Q: How does a binder grip a surface rich in acidic side chains, with just a small nonpolar patch and a stretch of exposed backbone? That is the problem at this site on a UspA domain-containing protein from Kocuria, and the binder is a nanobody.

The target: MSAPSDQRILVGVDGSEASQEALRLGARLAQALGAPLEAMACAGDPTVLDSDLLIDDEALRAGYRRMLTGTVEAVFGDHVPENLTLTVTNGRPAGRLITESETAQLLVLGRRGRSGLLGSLGSVSNACVAYAHCPVIVVRG

The starting nanobody: QVQLVESGGGLVQAEGSLRLSCLVSGDISSLDLIGWYRQAPGKQREFVARIIGESKTYYADSVRGRFTISKDNSKKTLYLQMGSLQPEDTAVYYCRLYEPGGYWGQGTQVTVSS

Predicted structure:
């Protein structure tokens, strides 16, 4: 049974290079702090994927799972930390990560997502900086 | 919700072979990041082998060439074929699933006698 002070380092992962760097930093921090590390992908929002269509939820989640495992391979190779957990959750990334930050000691994000504009924060990192319930680290690409 | 149950351990003579299995049950559709660890008495748990994605495999240097990791997604089972076993391979072997949620099995004992 873990004590309350064992709160996780939470990393938002969307398959971008920036999120790979976020995971790399999150892993270093988790090791230094003796904390659990969690990499989280949000399985999207049906509204974003056109809410008039029936979406096979398992097929969608499988795609995010492949993205997460691909990110782990890219960042860690054969040295995957024991304290890592991977989570695919439902919902829009910003709202979900803000909610999840209530039980995290740090939230680590890439500066921009897969389609972000040069020189600016992406919409997810911007919202998390404004509204998260724990300190937020934004990793520059 | 998700359970991992290892089996196939036992006592074997040096240079012998064993095949370990890890049955994953519960709400899971694939085994995309899963592997084996082991812990000898008085030592820290150490990495043995891992599968990432469909077919990429990784091995600790101490077992490379002697052990083979594989999986059967339809049976939700991970395997470890252990050959050329040595007394130093004596340990409790654990299955580790990273997604979802970072689960461990309870372990199966492998004892290699000289």
């Amino acid at each position: 049974m873990s004590a309350p002070s064992d709160q996780r380092i939470l990393v938002g992962v969307d398959g971008s290079e920036a999120s790979q760097e976020a995971l790399r930093l999150g892993a270093r921090l988790a090791q230094a702090l003796g904390a659990p590390l969690e990499a989280m992908a949000c399985a999207g929002d049906p509204t974003v994927l056109d809410s008039d269509l029936l979406i096979d939820d398992e097929a969608l989640r499988a795609g995010y799972r492949r993205m997460l495992t691909g990110t782990v391979e890219a960042v860690f190779g054969d040295h995957v930390p024991e304290n890592l957990t991977l989570t695919v959750t439902n919902g829009r990334p910003a709202g979900r990560l803000i909610t999840e930050s209530e039980t995290a000691q740090l939230l680590v994000l890439g500066r921009r997502g897969r389609s972000g504009l040069l020189g600016s924060l992406g919409s997810v990192s911007n919202a998390c900086v404004a509204y998260a319930h724990c300190p937020v680290i934004v990793v520059r690409g | 919700q998700v359970q991992l149950v290892e089996s196939g351990g036992g006592l074997v003579q040096a240079e012998g072979s064993l095949r370990l299995s890890c049955l994953v049950s519960g709400d899971i559709s694939s085994l995309d990041l899963i592997g084996w660890y082991r812990q000898a008495p008085g030592k820290q748990r150490e990495f043995v082998a891992r599968i990432i994605g469909e077919s990429k495999t990784y091995y600790a240097d101490s077992v490379r060439g002697r052990f083979t990791i594989s999986k059967d997604n339809s049976k939700k089972t991970l395997y470890l074929q252990m050959g050329s076993l040595q007394p130093e391979d004596t340990a409790v072997y654990y299955c580790r699933l990273y997604e979802p949620g970072g689960y461990w099995g309870q372990g199966t004992q492998v004892t290699v006698s000289s």

A: Polar groups give up water when an interface covers them, so they need new partners, while nonpolar groups need a close fit. Here the target offers helical Arg65 and Glu73, a loop from Gly77 to Asn83, and a strand carrying Leu84 and Leu86. Numbering is sequential along each chain and follows no antibody scheme. All structures and binding effects discussed here are computed predictions, not experimental findings. Each trial mutates the parent, the best nanobody so far.

Q: The first trial puts histidine in place of Tyr58, glutamine in place of Arg96 and phenylalanine in place of Tyr98. Is the effect on affinity enhancing, neutral or detrimental?

A: Detrimental, by prediction, so the parent stays. In the parent, CDR2's Tyr58 rests against target Gly77 and Asp78. In CDR3, Arg96 hydrogen-bonds to the backbone of target Glu82 and Leu84, while Tyr98 lies against target Val80 and Leu84 and pairs backbones with Leu86. The variant cannot be placed reliably, and no single mutation can be blamed.

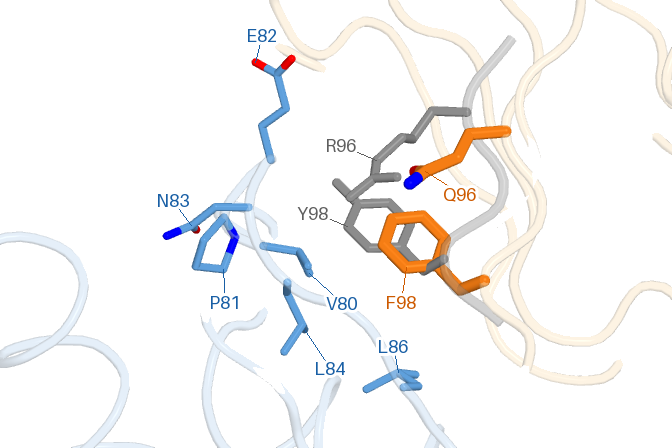
Phenylalanine in place of Tyr98 and glutamine in place of Arg96 near target Val80, Glu82, Leu84 and Leu86, with old side chains gray, new ones orange and target residues blue. The close-ups each come from a single predicted structure, whose polar contacts are dashed; the text goes by what most predictions agree on, which may be fewer bonds.

Q: Can tyrosine in place of Arg50, with threonine in place of Glu99, be regarded as beneficial?

A: Yes, the pair is predicted to help, and it makes the new parent. In CDR2, Arg50 bonds to the backbone of target Asp78; tyrosine bonds to that of Gly77 instead, leaning on Asp78 and keeping contact with Val80. In CDR3, threonine gives up Glu99's salt bridge to target Arg65 and only grazes Leu86, but binder Asp32 takes over the bridge. Binder Ile52 and Tyr58 gain contacts on the helix, while Tyr98 and Gly101 lose their backbone bonds to target Leu86. The credit cannot be divided.

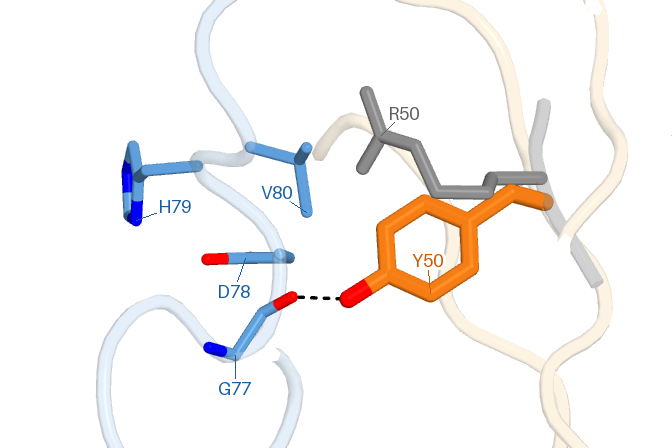
Tyrosine in place of Arg50, beside target Gly77, Asp78 and Val80.

Q: Is the version with serine in place of Pro100 a better binder than the parent?

A: Yes, it is predicted to be better, and it is carried forward. This CDR3 proline has no steady target contact, and serine only brushes target Leu86, but binder Tyr98 regains its backbone bond to that leucine. Removing proline's ring may free the loop to align with the strand.

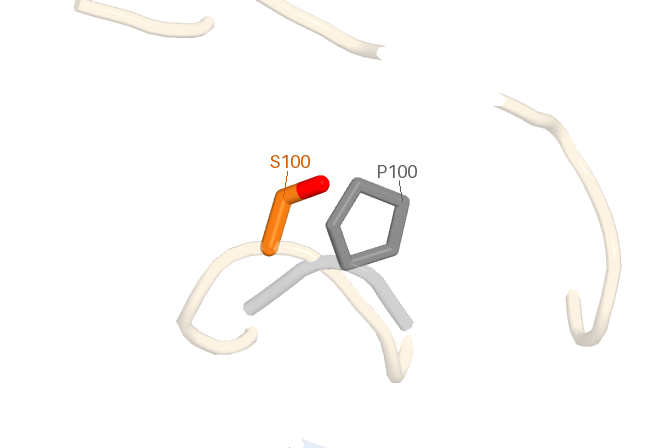
Serine in place of Pro100, with the old binder laid onto the new pose and no target residue close enough to draw.

Q: How would you rate isoleucine in place of Gly101?

A: Most likely very harmful to predicted binding, so glycine stays. This CDR3 residue sits at the edge of contact with target Thr85, and the variant has no dependable bound arrangement. A branched side chain may crowd the strand or forbid a turn that glycine allows.

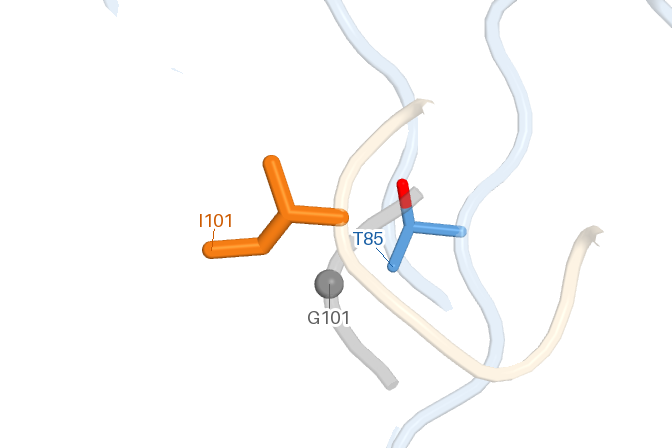
Isoleucine in place of Gly101, near target Thr85.

Q: How does proline in place of Ser29 fare against the parent?

A: About equally in the predictions, and it is not adopted. Serine in CDR1 scarcely reaches target Arg65, whereas proline settles against it, as does binder Asp32. The added contact brings no clear gain.

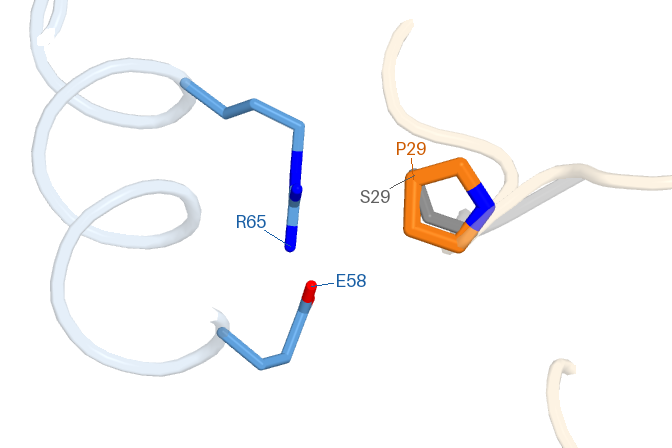
Proline in place of Ser29, near target Glu58 and Arg65.

Q: Is tyrosine in place of Arg96 a gain-of-affinity mutation?

A: No, predicted affinity falls sharply, and arginine stays. Its guanidinium group can donate hydrogen bonds to the backbone of target Glu82 and Leu84 at once. The variant finds no reliable pose, plausibly because a single hydroxyl on a rigid ring cannot do the same.

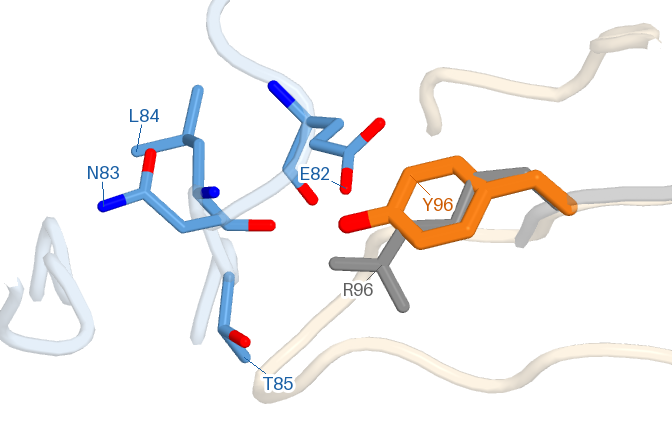
Tyrosine in place of Arg96, laid onto the parent's pose beside target Glu82 through Thr85.

Q: How would you classify asparagine in place of both Ser29 and Asp32, with lysine in place of Tyr50?

A: As strongly detrimental in the model; the parent stands. Ser29 has little contact to lose, but CDR1's Asp32 forms a salt bridge with target Arg65, and Tyr50 holds the target loop. Neutral asparagine cannot form that bridge, and lysine lacks tyrosine's flat face. Either might matter, but the variant's placement is too uncertain to tell.

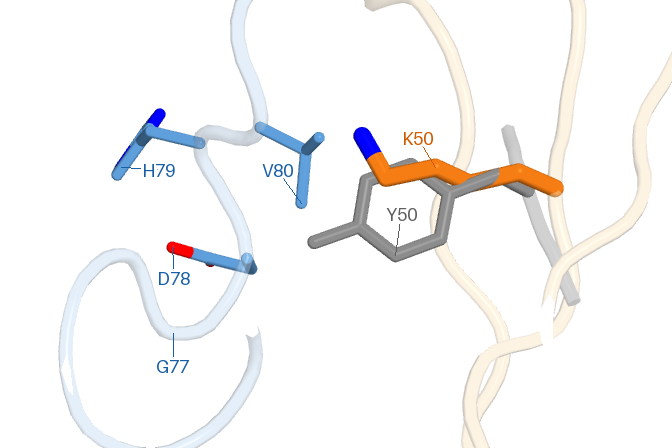
Lysine in place of Tyr50, near target Gly77, Asp78 and Val80.

Q: Can phenylalanine in place of Arg96 be considered beneficial?

A: No, it is predicted to be highly detrimental and is dropped. No trustworthy pose emerges, and phenylalanine's side chain cannot donate arginine's bonds to target Glu82 and Leu84. Together with the tyrosine result, this suggests that bulk is no substitute for well-placed donors.

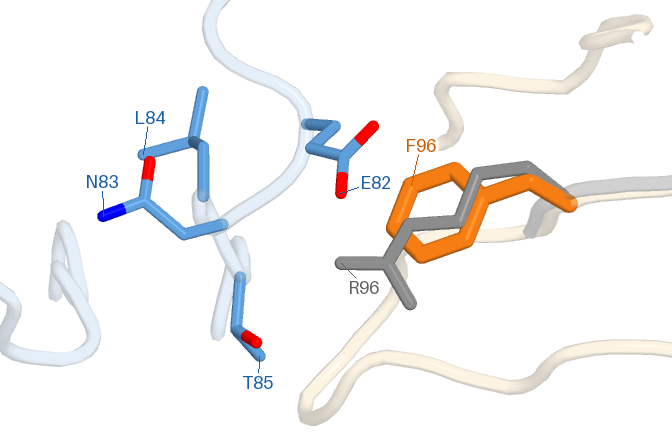
Phenylalanine in place of Arg96, laid onto the parent's pose beside target Glu82 through Thr85.

Q: Does proline in place of Ser29, with arginine in place of Tyr50 and glutamine in place of Tyr58, make a better binder?

A: Yes, a better one by prediction, and it becomes the parent. Pro29 rests on target Arg65, and Arg50 again bonds to the backbone of target Asp78 and touches Val80. Gln58 trades tyrosine's hydrogen bond to target Glu73 for bonds to Asp78 and the Gly77 backbone, the partner Tyr50 leaves behind. Since proline alone is neutral, the gain plausibly involves the CDR2 pair satisfying the loop's polar groups, though neither mutation is isolated.

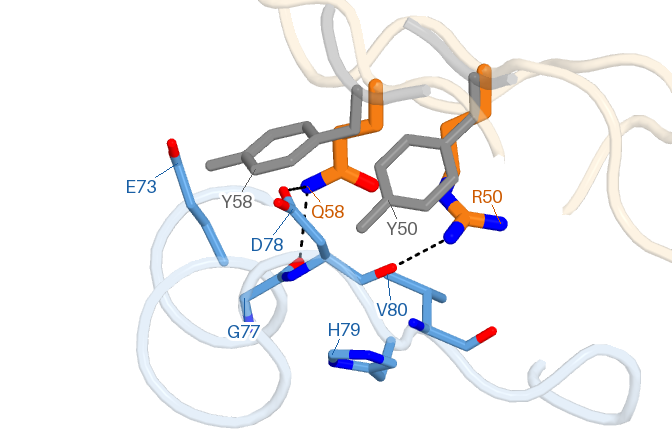
Glutamine in place of Tyr58 and arginine in place of Tyr50, near target Glu73, Gly77, Asp78 and Val80.

Q: Rate serine in place of Asp32, arginine in place of Lys56 and tyrosine in place of Gln58.

A: Very harmful to modelled binding, most likely, so none is kept. Serine loses the salt bridge to target Arg65 and merely skims Thr69. In CDR2, Arg56 keeps lysine's bridge to target Glu73 but not its packing. Tyr58 bonds to that glutamate and leans on target Asp78, giving up glutamine's bonds to the loop. The lost polar pairings are likely causes, in unknown shares.

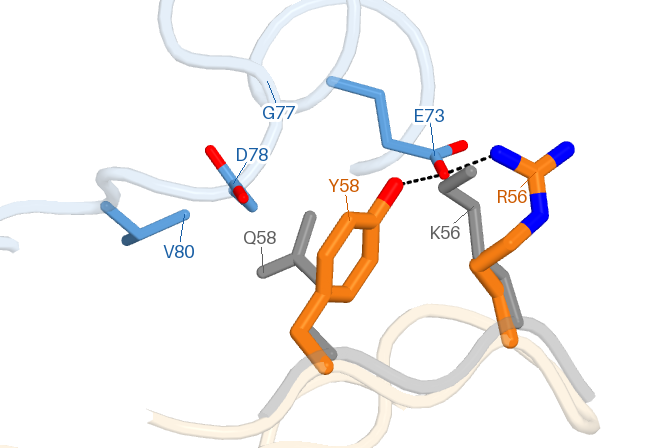
Tyrosine in place of Gln58 and arginine in place of Lys56, near target Glu73, Gly77 and Asp78.

Q: How does the variant with threonine in place of Ser30 and serine in place of Arg50 fare?

A: It is predicted to fare far worse, leaving the parent unchanged. CDR1's Ser30 hardly meets target Arg65, whereas Arg50 engages target Asp78 and Val80. Serine is probably too short to reach them, but with two mutations and no credible pose, that remains an inference.

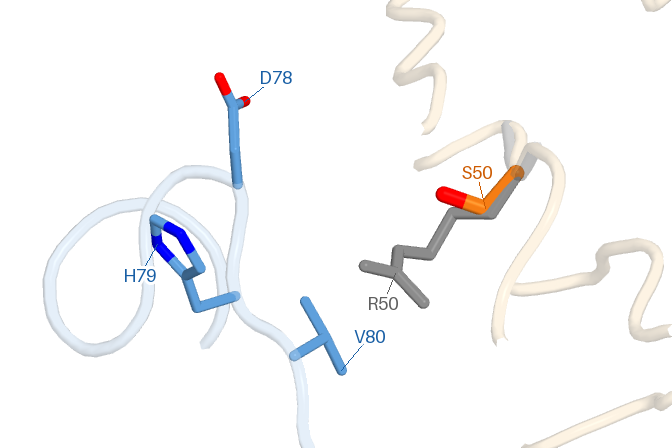
Serine in place of Arg50, laid onto the parent's pose beside target Asp78, His79 and Val80.

Q: Does valine in place of Ile28 gain affinity?

A: Yes, predicted affinity improves, and valine joins the parent. Neither residue makes steady target contact from this CDR1 position. Binder Asp32 gains packing against target Arg65, but it does so in the neutral proline trial too, so the contacts do not really explain the gain.

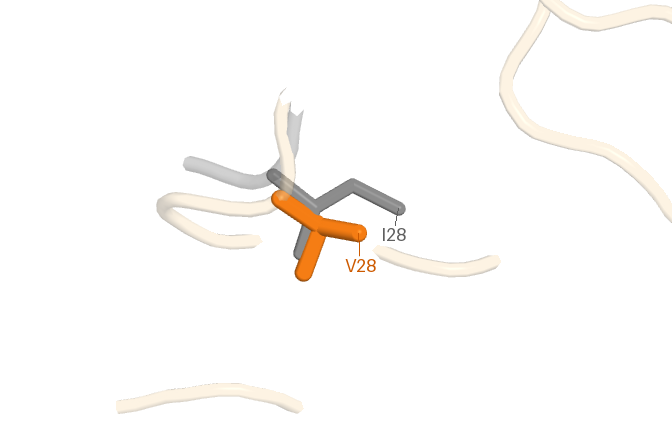
Valine in place of Ile28, with no target residue close enough to draw.

Q: Is proline in place of Tyr98 enhancing, neutral or detrimental?

A: Severely detrimental, as computed, and tyrosine stays. Tyr98 covers target Val80 and Leu84 and shares a backbone hydrogen bond with Leu86. Proline has neither an aromatic ring nor a backbone NH, and it suits strand pairing poorly, which may be why no convincing complex appears.

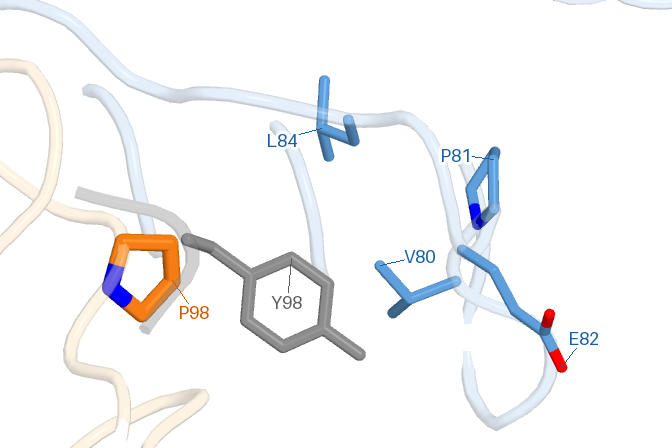
Proline in place of Tyr98, near target Val80, Pro81, Glu82 and Leu84.

Q: Can glycine in place of Ser30, threonine in place of Ser100 and alanine in place of Gly101 count as beneficial?

A: No, predicted binding is much poorer, and the parent remains. Gly30 loses serine's faint touch on target Arg65. In this parent, Ser100 pairs backbones with target Leu86, whereas Thr100 only grazes Thr85 and Leu86. Ala101 keeps a light contact with target Thr85 but loses glycine's with Leu86 and Thr87. Added bulk may ease CDR3 off the strand, though the mutations cannot be separated.

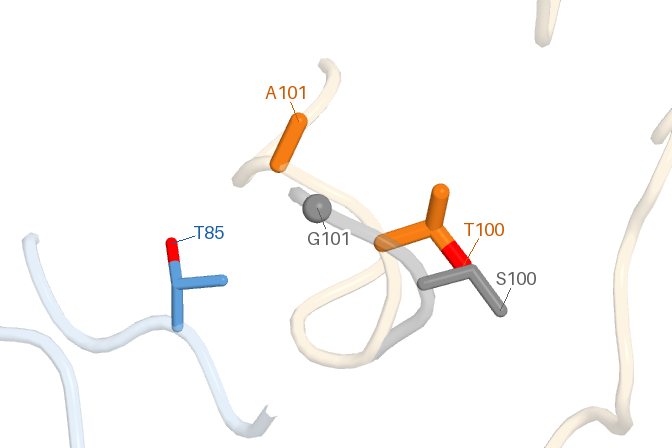
Alanine in place of Gly101 and threonine in place of Ser100, near target Thr85.

Q: Is the nanobody with leucine in place of Arg50 a better binder?

A: No, it is predicted to be a far poorer one and is set aside. Leucine might in principle cover target Val80, but its side chain cannot replace arginine's bond to the Asp78 backbone. The variant has no well-defined pose, suggesting that this position needs the reach and hydrogen bonding that arginine and tyrosine share.

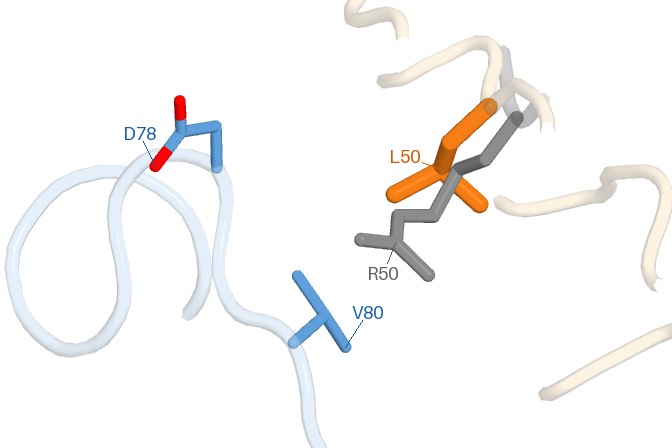
Leucine in place of Arg50, near target Asp78 and Val80.

Q: How do you rate isoleucine in place of Thr99?

A: Most likely harmful to predicted binding, so threonine stays. Both sit against target Leu86, and isoleucine also reaches Arg65. Binder Asp32, however, loses its packing and salt bridge with that arginine. The new nonpolar contact seems to displace a more valuable charge pair.

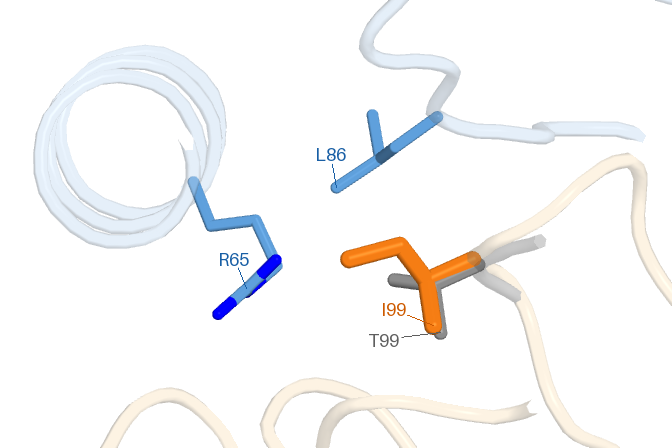
Isoleucine in place of Thr99, near target Arg65 and Leu86.

Q: How does isoleucine in place of Pro29, with glycine in place of Arg50, compare with the parent?

A: It fares much worse in the model and is not kept. The parent's Pro29 lies against target Arg65, and Arg50 holds target Asp78 and Val80; the variant cannot be positioned with confidence. Losing arginine is the likelier cause, given the leucine result, but isoleucine may contribute.

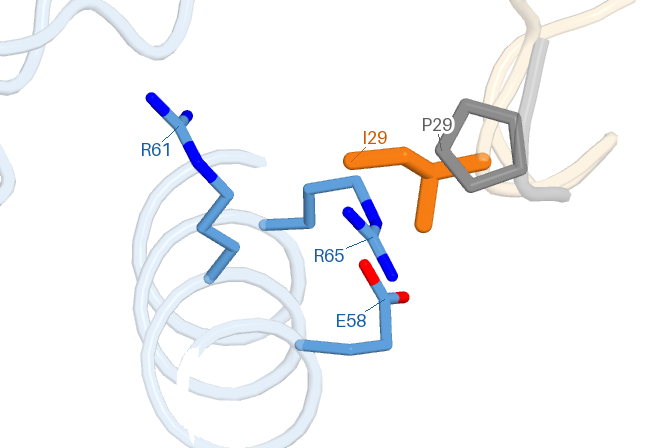
Isoleucine in place of Pro29, laid onto the parent's pose near target Glu58, Arg61 and Arg65.

Q: Which design stands best overall?

A: The parent that gains Val28. It also differs from the start by Pro29, Gln58, Thr99 and Ser100, with position 50 back at arginine. It is predicted to bind far better than the start, through a confidently modelled interface.

Its sequence: QVQLVESGGGLVQAEGSLRLSCLVSGDVPSLDLIGWYRQAPGKQREFVARIIGESKTQYADSVRGRFTISKDNSKKTLYLQMGSLQPEDTAVYYCRLYTSGGYWGQGTQVTVSS

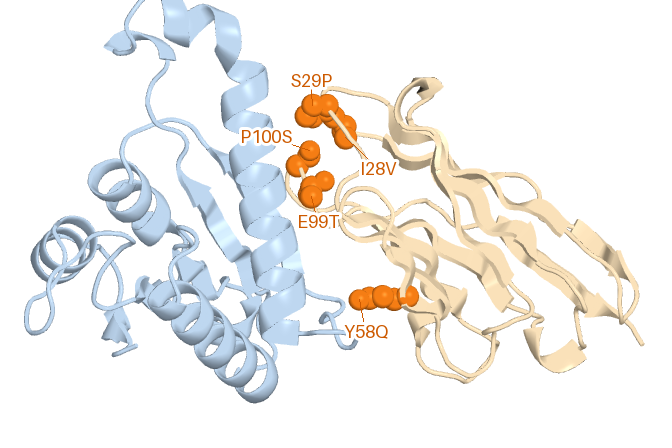
The whole final complex, with the target pale blue, the binder pale orange and side chains that differ from the start as orange spheres.

Q: What does this target want from a binder?

A: The predictions favor hydrogen bonds to its exposed backbone: binder Arg96 to target Glu82 and Leu84, binder Arg50 to target Asp78, and binder Gln58 to target Gly77. They favor a CDR3 whose Tyr98 and Ser100 pair backbones with target Leu86, with the tyrosine covering target Val80 and Leu84. Around these, binder Asp32, Lys56 and Arg45 offer opposite charges to target Arg65, Glu73 and Glu82 respectively, while binder Pro29, Leu33, Tyr37, Ile52 and Trp104 supply packing.

On the binder, the predictions disfavor aromatic rings at 96, proline at 98 or 100, bulk at 101, short or purely nonpolar residues at 50, and a larger nonpolar residue at 99 that costs Asp32 its salt bridge.